Student: The target is arsenate reductase, with this sequence: MTTTIYHNPNCGTSRNVLALIRNSGEEPEVIEYLKTPPSRERLVALIAAMGIPVHDLLRRKGTPYDELGLDDPKFSDDELIDLMLAHPILINRPIVETPLGTRLCRPSEAVLEILPNPQQGEFRKEDGERVVDADGRRVNESAAR

The starting minibinder is: QLYYYGRGNYRLRYYNFLYLYRNDPAFRRKFERRQRRRRQLRQQQGGQYTAQDRLQDIEDNIEEMMDEVAYALQ

Backbone model:
Amino acid sequence: MTTTIYHNPNCGTSRNVLALIRNSGEEPEVIEYLKTPPSRERLVALIAAMGIPVHDLLRRKGTPYDELGLDDPKFSDDELIDLMLAHPILINRPIVETPLGTRLCRPSEAVLEILPNPQQGEFRKEDGERVVDADGRRVNESAAR
Amino acid sequence: QLYYYGRGNYRLRYYNFLYLYRNDPAFRRKFERRQRRRRQLRQQQGGQYTAQDRLQDIEDNIEEMMDEVAYALQ
Repeated sequence: MTTTIYHNPNCGTSRNVLALIRNSGEEPEVIEYLKTPPSRERLVALIAAMGIPVHDLLRRKGTPYDELGLDDPKFSDDELIDLMLAHPILINRPIVETPLGTRLCRPSEAVLEILPNPQQGEFRKEDGERVVDADGRRVNESAAR
Repeated sequence: QLYYYGRGNYRLRYYNFLYLYRNDPAFRRKFERRQRRRRQLRQQQGGQYTAQDRLQDIEDNIEEMMDEVAYALQ
């Protein structure tokens, strides 16, 4: 049983998710999808497993999203997938695949819903926000902080 | 005021972010703290911190906090 993360090391969310996976005692397979993009077949399978609309996987700012006019509803799912393969920076991150499910883990805490093993101790995001307490339990936090 | 509906709706999520940014000082301070941390991380890598880097960090930070608000409201 293995966990895979499609990771961007320059993304804070992606780094926090990788650290959460490791805090469960797992060493995941780490795929830097900007260097090693998924095949078309793999990307299609990931999107189907996530159960989200294809357009919801698109990353907007810092990408050619606006230049390519991706707000236009005329784009088919296949056209959007081909554009993601041509421009991997368009793929939002991180995508995590485990035996329990596949998710776009935004925010990073979402990964806790698909990890098969419990957290092994307190976890804090890079900005200091505590997500998991010393007993391995998720802390309750308001979205408004 | 916050809206619960519009799962996958970028415009509603962006509206909720702006509402909190304008009306909740703690939310605003969290955004600013994360912005400073993102700058620090880039500077630790030895590169120059450009205007384009700053704009990218702002947009990533907005998206991250939009995601957190949406997750908390579900």

Tutor: All the structures and binding effects we discuss are computed, not measured.

Student: How does changing the binder's phenylalanine 27 to proline compare with the start? Phe27, in helix 2, has no lasting target contact.

Tutor: It probably underperforms. Pro27 makes no lasting contact either, but the binder shifts, its Tyr10 leaving target Arg60 and its Arg33 reaching target Arg145. Proline lacks a backbone hydrogen-bond donor and may distort the helix.

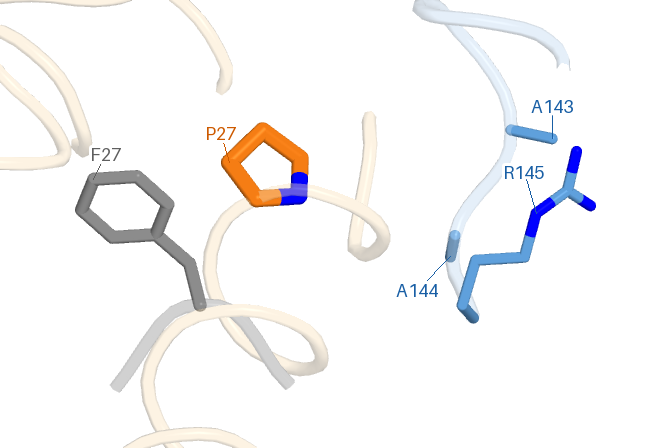
Phenylalanine 27 to proline near target Ala143, Ala144 and Arg145, with the old side chain gray, the new orange and target residues blue. These views use one predicted model apiece and draw its polar contacts as dashes; only those that persist from model to model count as bonds in the text.

Student: Same position, phenylalanine 27 to leucine: good idea or bad?

Tutor: Neither; predicted binding holds steady. Leu27 also stays off the target, and leucine suits a helix.

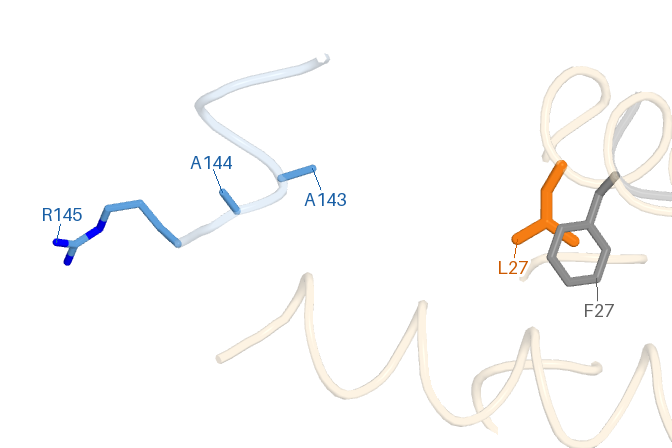
Phenylalanine 27 to leucine near target Ala143, Ala144 and Arg145.

Student: Would glutamate 64 to histidine hurt? This helix 3 residue only grazes target Thr13, Asn16 and Arg106.

Tutor: Yes, it's predicted to hurt badly, leaving no reliable binding arrangement. Those light contacts explain little, though negative charge may matter near Arg106.

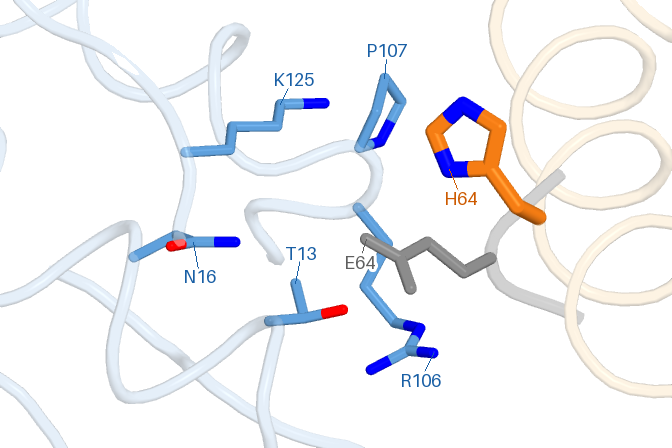
Glutamate 64 to histidine with target Thr13, Asn16, Arg106, Pro107 and Lys125.

Student: With arginine 34 to aspartate, does the binder hold more firmly? Arg34, in helix 2, forms salt bridges with target Asp127 and Glu129 but sits near target Lys125.

Tutor: No, less firmly, by prediction. Both bridges go, and Asp34 puts negative charge beside Asp127, probably replacing attraction with repulsion.

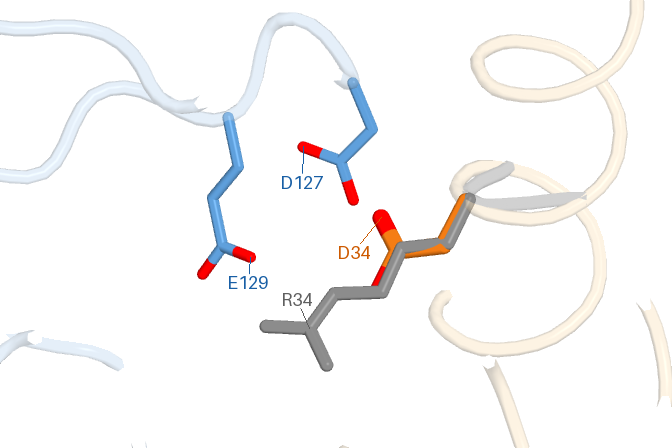
Arginine 34 to aspartate with target Asp127 and Glu129.

Student: Back at noncontacting position 27, is phenylalanine to isoleucine an upgrade or a downgrade?

Tutor: A sideways move in the predictions. Ile27 finds no steady partner, so the aromatic ring seems dispensable.

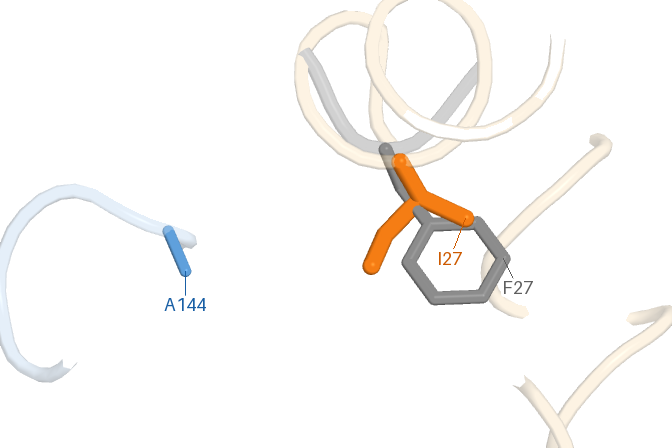
Phenylalanine 27 to isoleucine near target Ala144.

Student: Evaluate aspartate 67 to tyrosine. Asp67, in helix 3, rests against target Arg106 and Pro107 and pairs with Arg106's charge.

Tutor: It probably matches the running best, which remains the start. Tyr67 loses the salt bridge but lies against Arg106 and hydrogen-bonds to target Asn92, while binder Glu63 pairs with target Arg59. These gains may offset the loss.

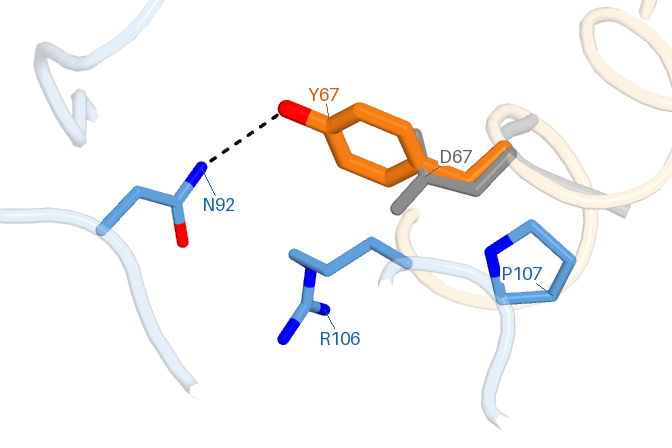
Aspartate 67 to tyrosine with target Asn92, Arg106 and Pro107.

Student: Is glutamate 63 to glutamine a good idea? Glu63, in helix 3, brushes target Arg59, Arg60, Lys61, Arg93 and Arg106.

Tutor: A bad one; predicted binding drops. Gln63 brushes only Arg106, although binder Lys30 gains a bridge to target Glu141. Glutamine keeps the shape without the charge, suggesting this basic patch favors an acid.

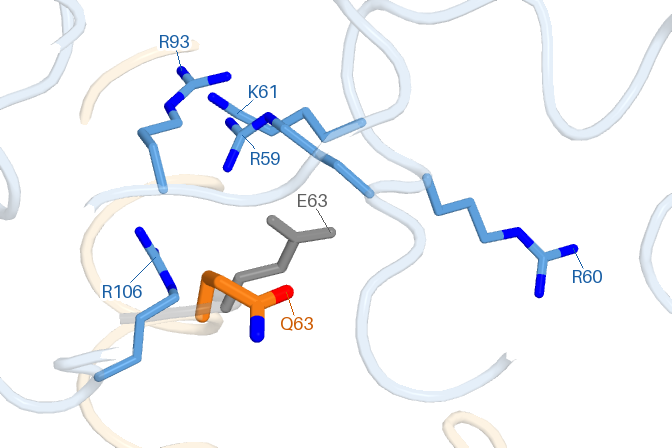
Glutamate 63 to glutamine with target Arg59, Arg60, Lys61, Arg93 and Arg106.

Student: Would alanine 26 to leucine hurt? Ala26, in helix 2, has no regular target partner.

Tutor: No, it should help, and it joins the running best. Leu26 has no steady partner either, but binder Asp60 now bridges to target Lys61, and binder Glu63 to target Arg59 and Lys61. The benefit looks indirect.

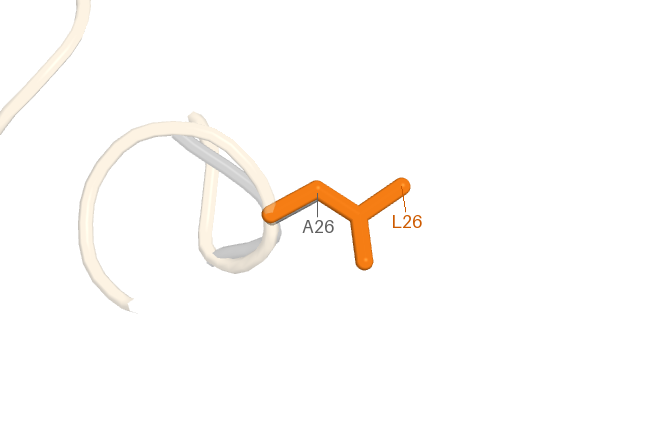
Alanine 26 to leucine, with no target residue close enough to draw.

Student: Does aspartate 60 to histidine give a firmer hold? Asp60, in helix 3, has that bridge to target Lys61.

Tutor: No, a far weaker predicted hold, with no trustworthy placement on the target. Mostly neutral histidine probably cannot replace the acid beside the lysine.

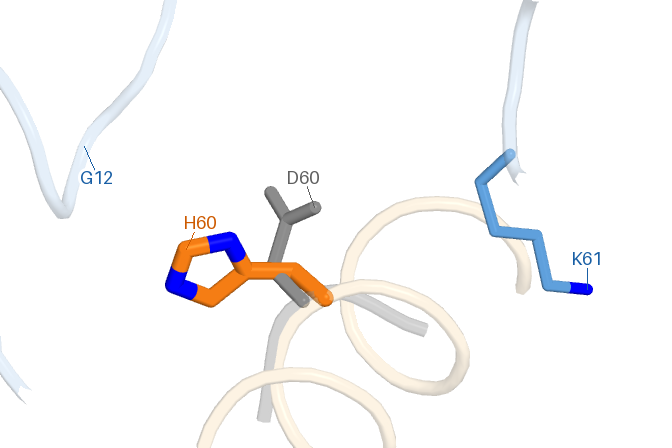
Aspartate 60 to histidine with target Gly12 and Lys61.

Student: Is arginine 7 to tyrosine an upgrade or a downgrade? This loop residue sits near the like charge of target Arg103.

Tutor: A predicted upgrade, so it carries forward. Tyr7 lightly touches target Asp56, and removing the repulsion from Arg103 plausibly helps.

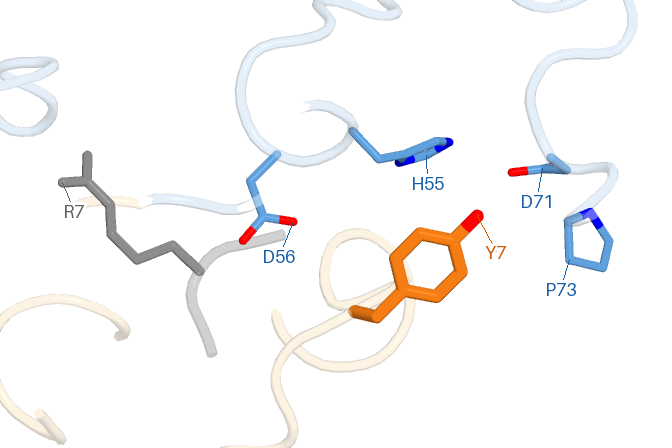
Arginine 7 to tyrosine with target His55, Asp56, Asp71 and Pro73.

Student: How does leucine 26 to aspartate compare? In the running best, Leu26 just skims target Ala144.

Tutor: It probably performs about equally, so leucine stays. Asp26 makes no lasting contact, which argues against hydrophobic packing as the source of leucine's earlier gain.

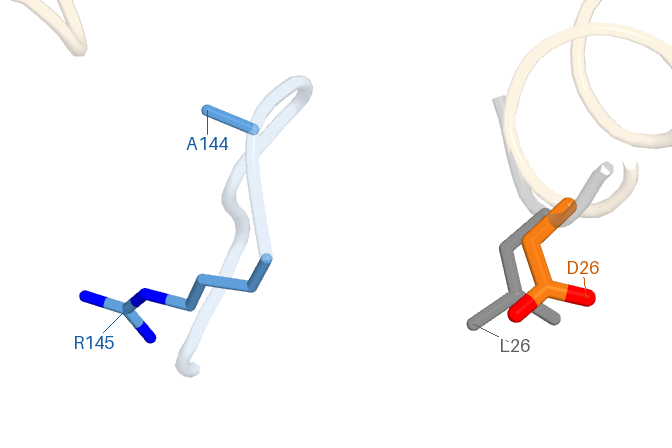
Leucine 26 to aspartate near target Ala144 and Arg145.

Student: Asparagine 61 to aspartate: good or bad? Asn61, in helix 3, grazes target Asp127.

Tutor: Bad; computed binding falls sharply. Asp61 presses against Asp127, and the likely repulsion may outweigh binder Glu64's new hydrogen bonds to target Ser108. Binder Arg38 loses its bridge to Asp127, as does binder Asp60 to target Lys61.

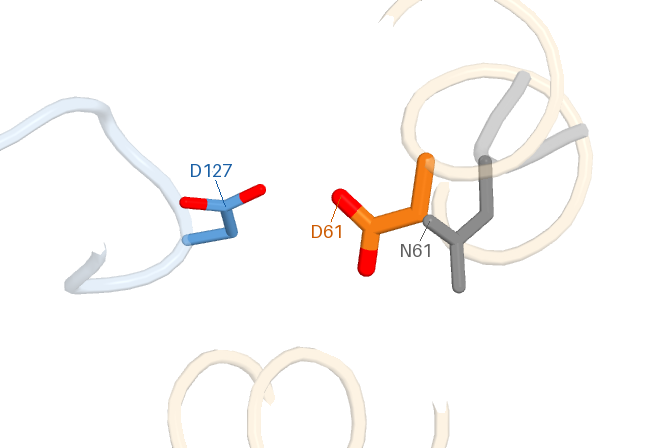
Asparagine 61 to aspartate with target Asp127.

Student: Would tyrosine 71 to alanine hurt? Tyr71, in helix 3, covers target Pro107, Glu109, Ala110 and Glu113, hydrogen-bonding to Glu113 and target Arg138.

Tutor: Yes, it's expected to hurt. Ala71 reaches only Pro107, and the binder repositions. A methyl group apparently cannot replace the ring's broad packing and the hydroxyl's bonds.

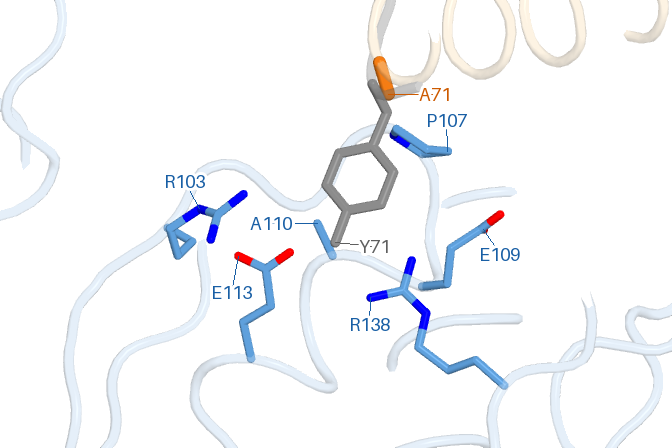
Tyrosine 71 to alanine with target Arg103, Pro107, Glu109, Ala110, Glu113 and Arg138.

Student: Does the binder hold tighter with its asparagine 16 changed to tyrosine? This helix 1 residue makes no persistent target contact.

Tutor: No, about as tightly in the model. Tyr16 also stays clear, so its ring presumably adds nothing to the interface.

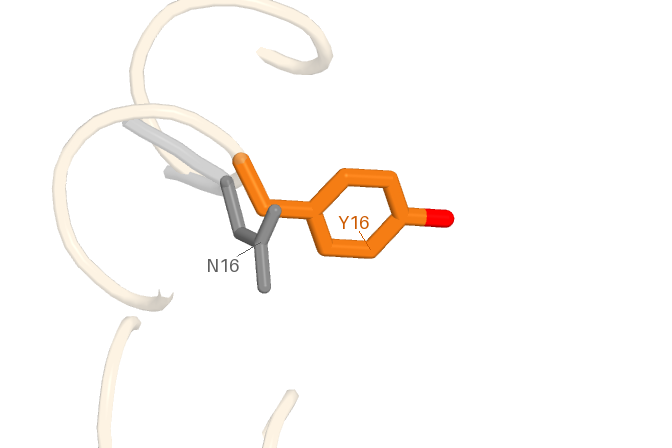
Asparagine 16 to tyrosine, with no target residue within drawing range.

Student: Upgrade or downgrade for arginine 38 to methionine? Arg38, in helix 2, lies against target Asp127 in a salt bridge.

Tutor: A large predicted downgrade. Uncharged Met38 loses that contact. Binder Lys30 and Arg33 also lose contacts with target Glu129, though binder Arg34 gains a bridge there. Arg38's charge seems to anchor the helix on this acidic loop.

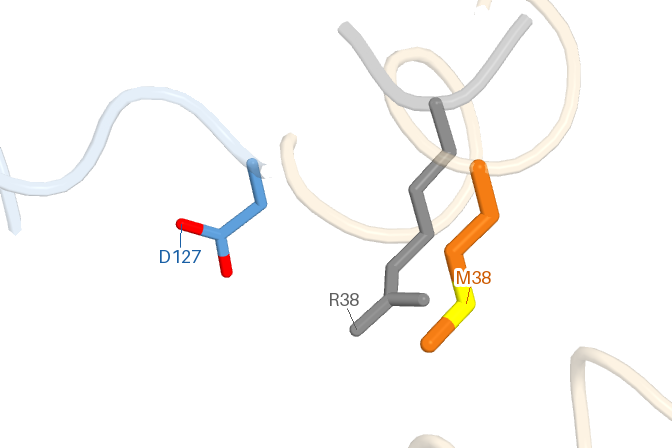
Arginine 38 to methionine with target Asp127.

Student: Assess tyrosine 15 to arginine. Tyr15, in helix 1, has no consistent hold on the target.

Tutor: It probably outperforms the running best and takes its place. Arg15 makes no steady contact, but binder Tyr7 gains a hydrogen bond to the backbone of target Leu104. That may help, though the link to position 15 is unclear.

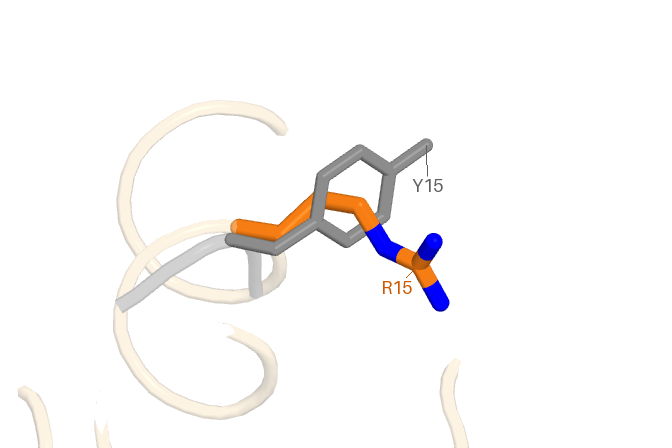
Tyrosine 15 to arginine, with no target residue near enough to show.

Student: Is lysine 30 to phenylalanine a good idea? Lys30, in helix 2, leans on target Glu129 and pairs with its charge.

Tutor: No, predicted affinity falls steeply. Phe30 meets target Glu141 instead, while binder Tyr7 and Gly8 let go of target Asp56. A neutral ring evidently substitutes poorly for the charge pair.

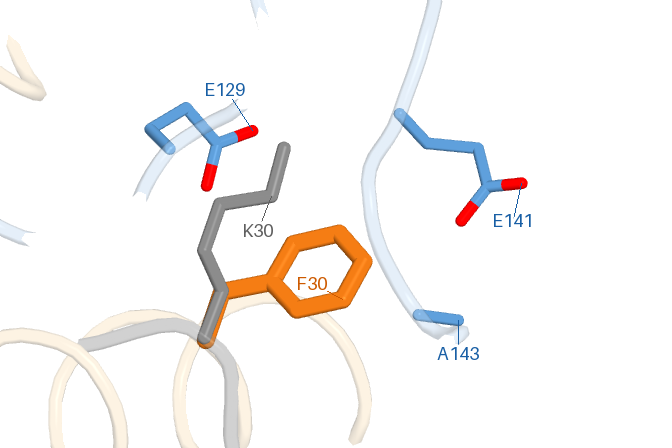
Lysine 30 to phenylalanine with target Glu129, Glu141 and Ala143.

Student: Would glutamate 68 to valine hurt? Glu68, in helix 3, touches target Pro107 and bridges to target Lys125, but lies near acidic target Glu109.

Tutor: Yes, severely, the predictions say. Val68 keeps only Pro107, and binder Tyr7 leaves target Leu104. The bridge probably matters more than any repulsion from Glu109, and valine is also a poorer helix former.

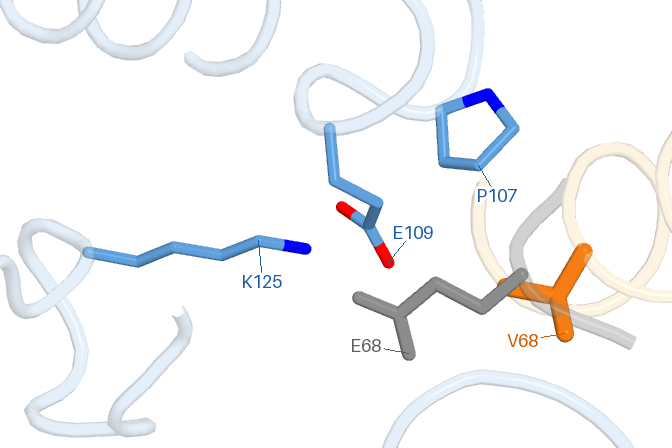
Glutamate 68 to valine with target Pro107, Glu109 and Lys125.

Student: Does aspartate 67 to phenylalanine give a firmer hold? Asp67 still touches target Pro107 and bridges to target Arg106.

Tutor: No, a much weaker one is predicted. Phe67 has no stable contact, the binder moves, and its Tyr7 loses target Asp56 and Leu104. Tyrosine's hydroxyl may explain why that ring was tolerated, although it was tried in an earlier design.

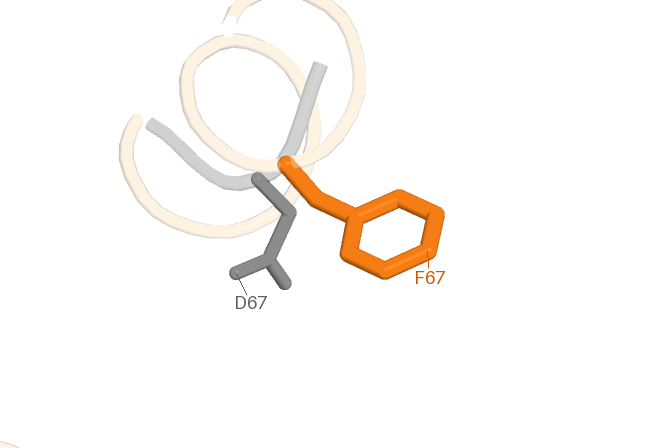
Aspartate 67 to phenylalanine, with no target residue close enough to draw.

Student: Which design is best overall?

Tutor: The one combining alanine 26 to leucine, arginine 7 to tyrosine and tyrosine 15 to arginine. It is predicted to bind far better than the start, with a confidently modelled interface.

Its sequence is: QLYYYGYGNYRLRYRNFLYLYRNDPLFRRKFERRQRRRRQLRQQQGGQYTAQDRLQDIEDNIEEMMDEVAYALQ

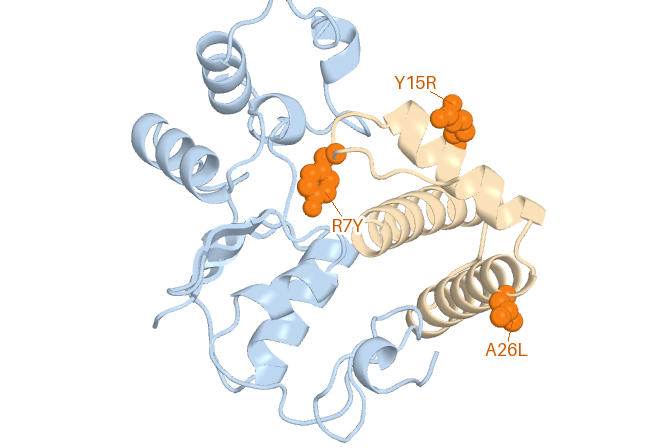
The final complex, with the target pale blue, the binder pale orange and side chains that differ from the start as orange spheres.

Student: What does this target want from a binder?

Tutor: The predictions favor matched charges. On helix 2, binder Lys30, Arg33, Arg34 and Arg38 supply positive charge to target Asp127 and Glu129. On helix 3, binder Asp60, Glu63, Glu64, Asp67 and Glu68 supply negative charge to target Arg59, Lys61, Arg106 and Lys125.

They also favor a tyrosine at each side of the interface. Binder Tyr71 spans target Pro107, Ala110 and Glu113, while binder Tyr7 rests on target Asp56, Leu104 and Arg106, with backbone hydrogen bonds to the latter two. Binder Arg15 and Leu26 seem to help indirectly, and aspartate serves about as well at 26.

They disfavor acids at binder positions 34 and 61 beside target Asp127, proline at 27, and shrinking Tyr71. Removing the interface charges is generally predicted to cost binding, with tyrosine at 67 the tolerated exception, perhaps because new polar contacts compensate.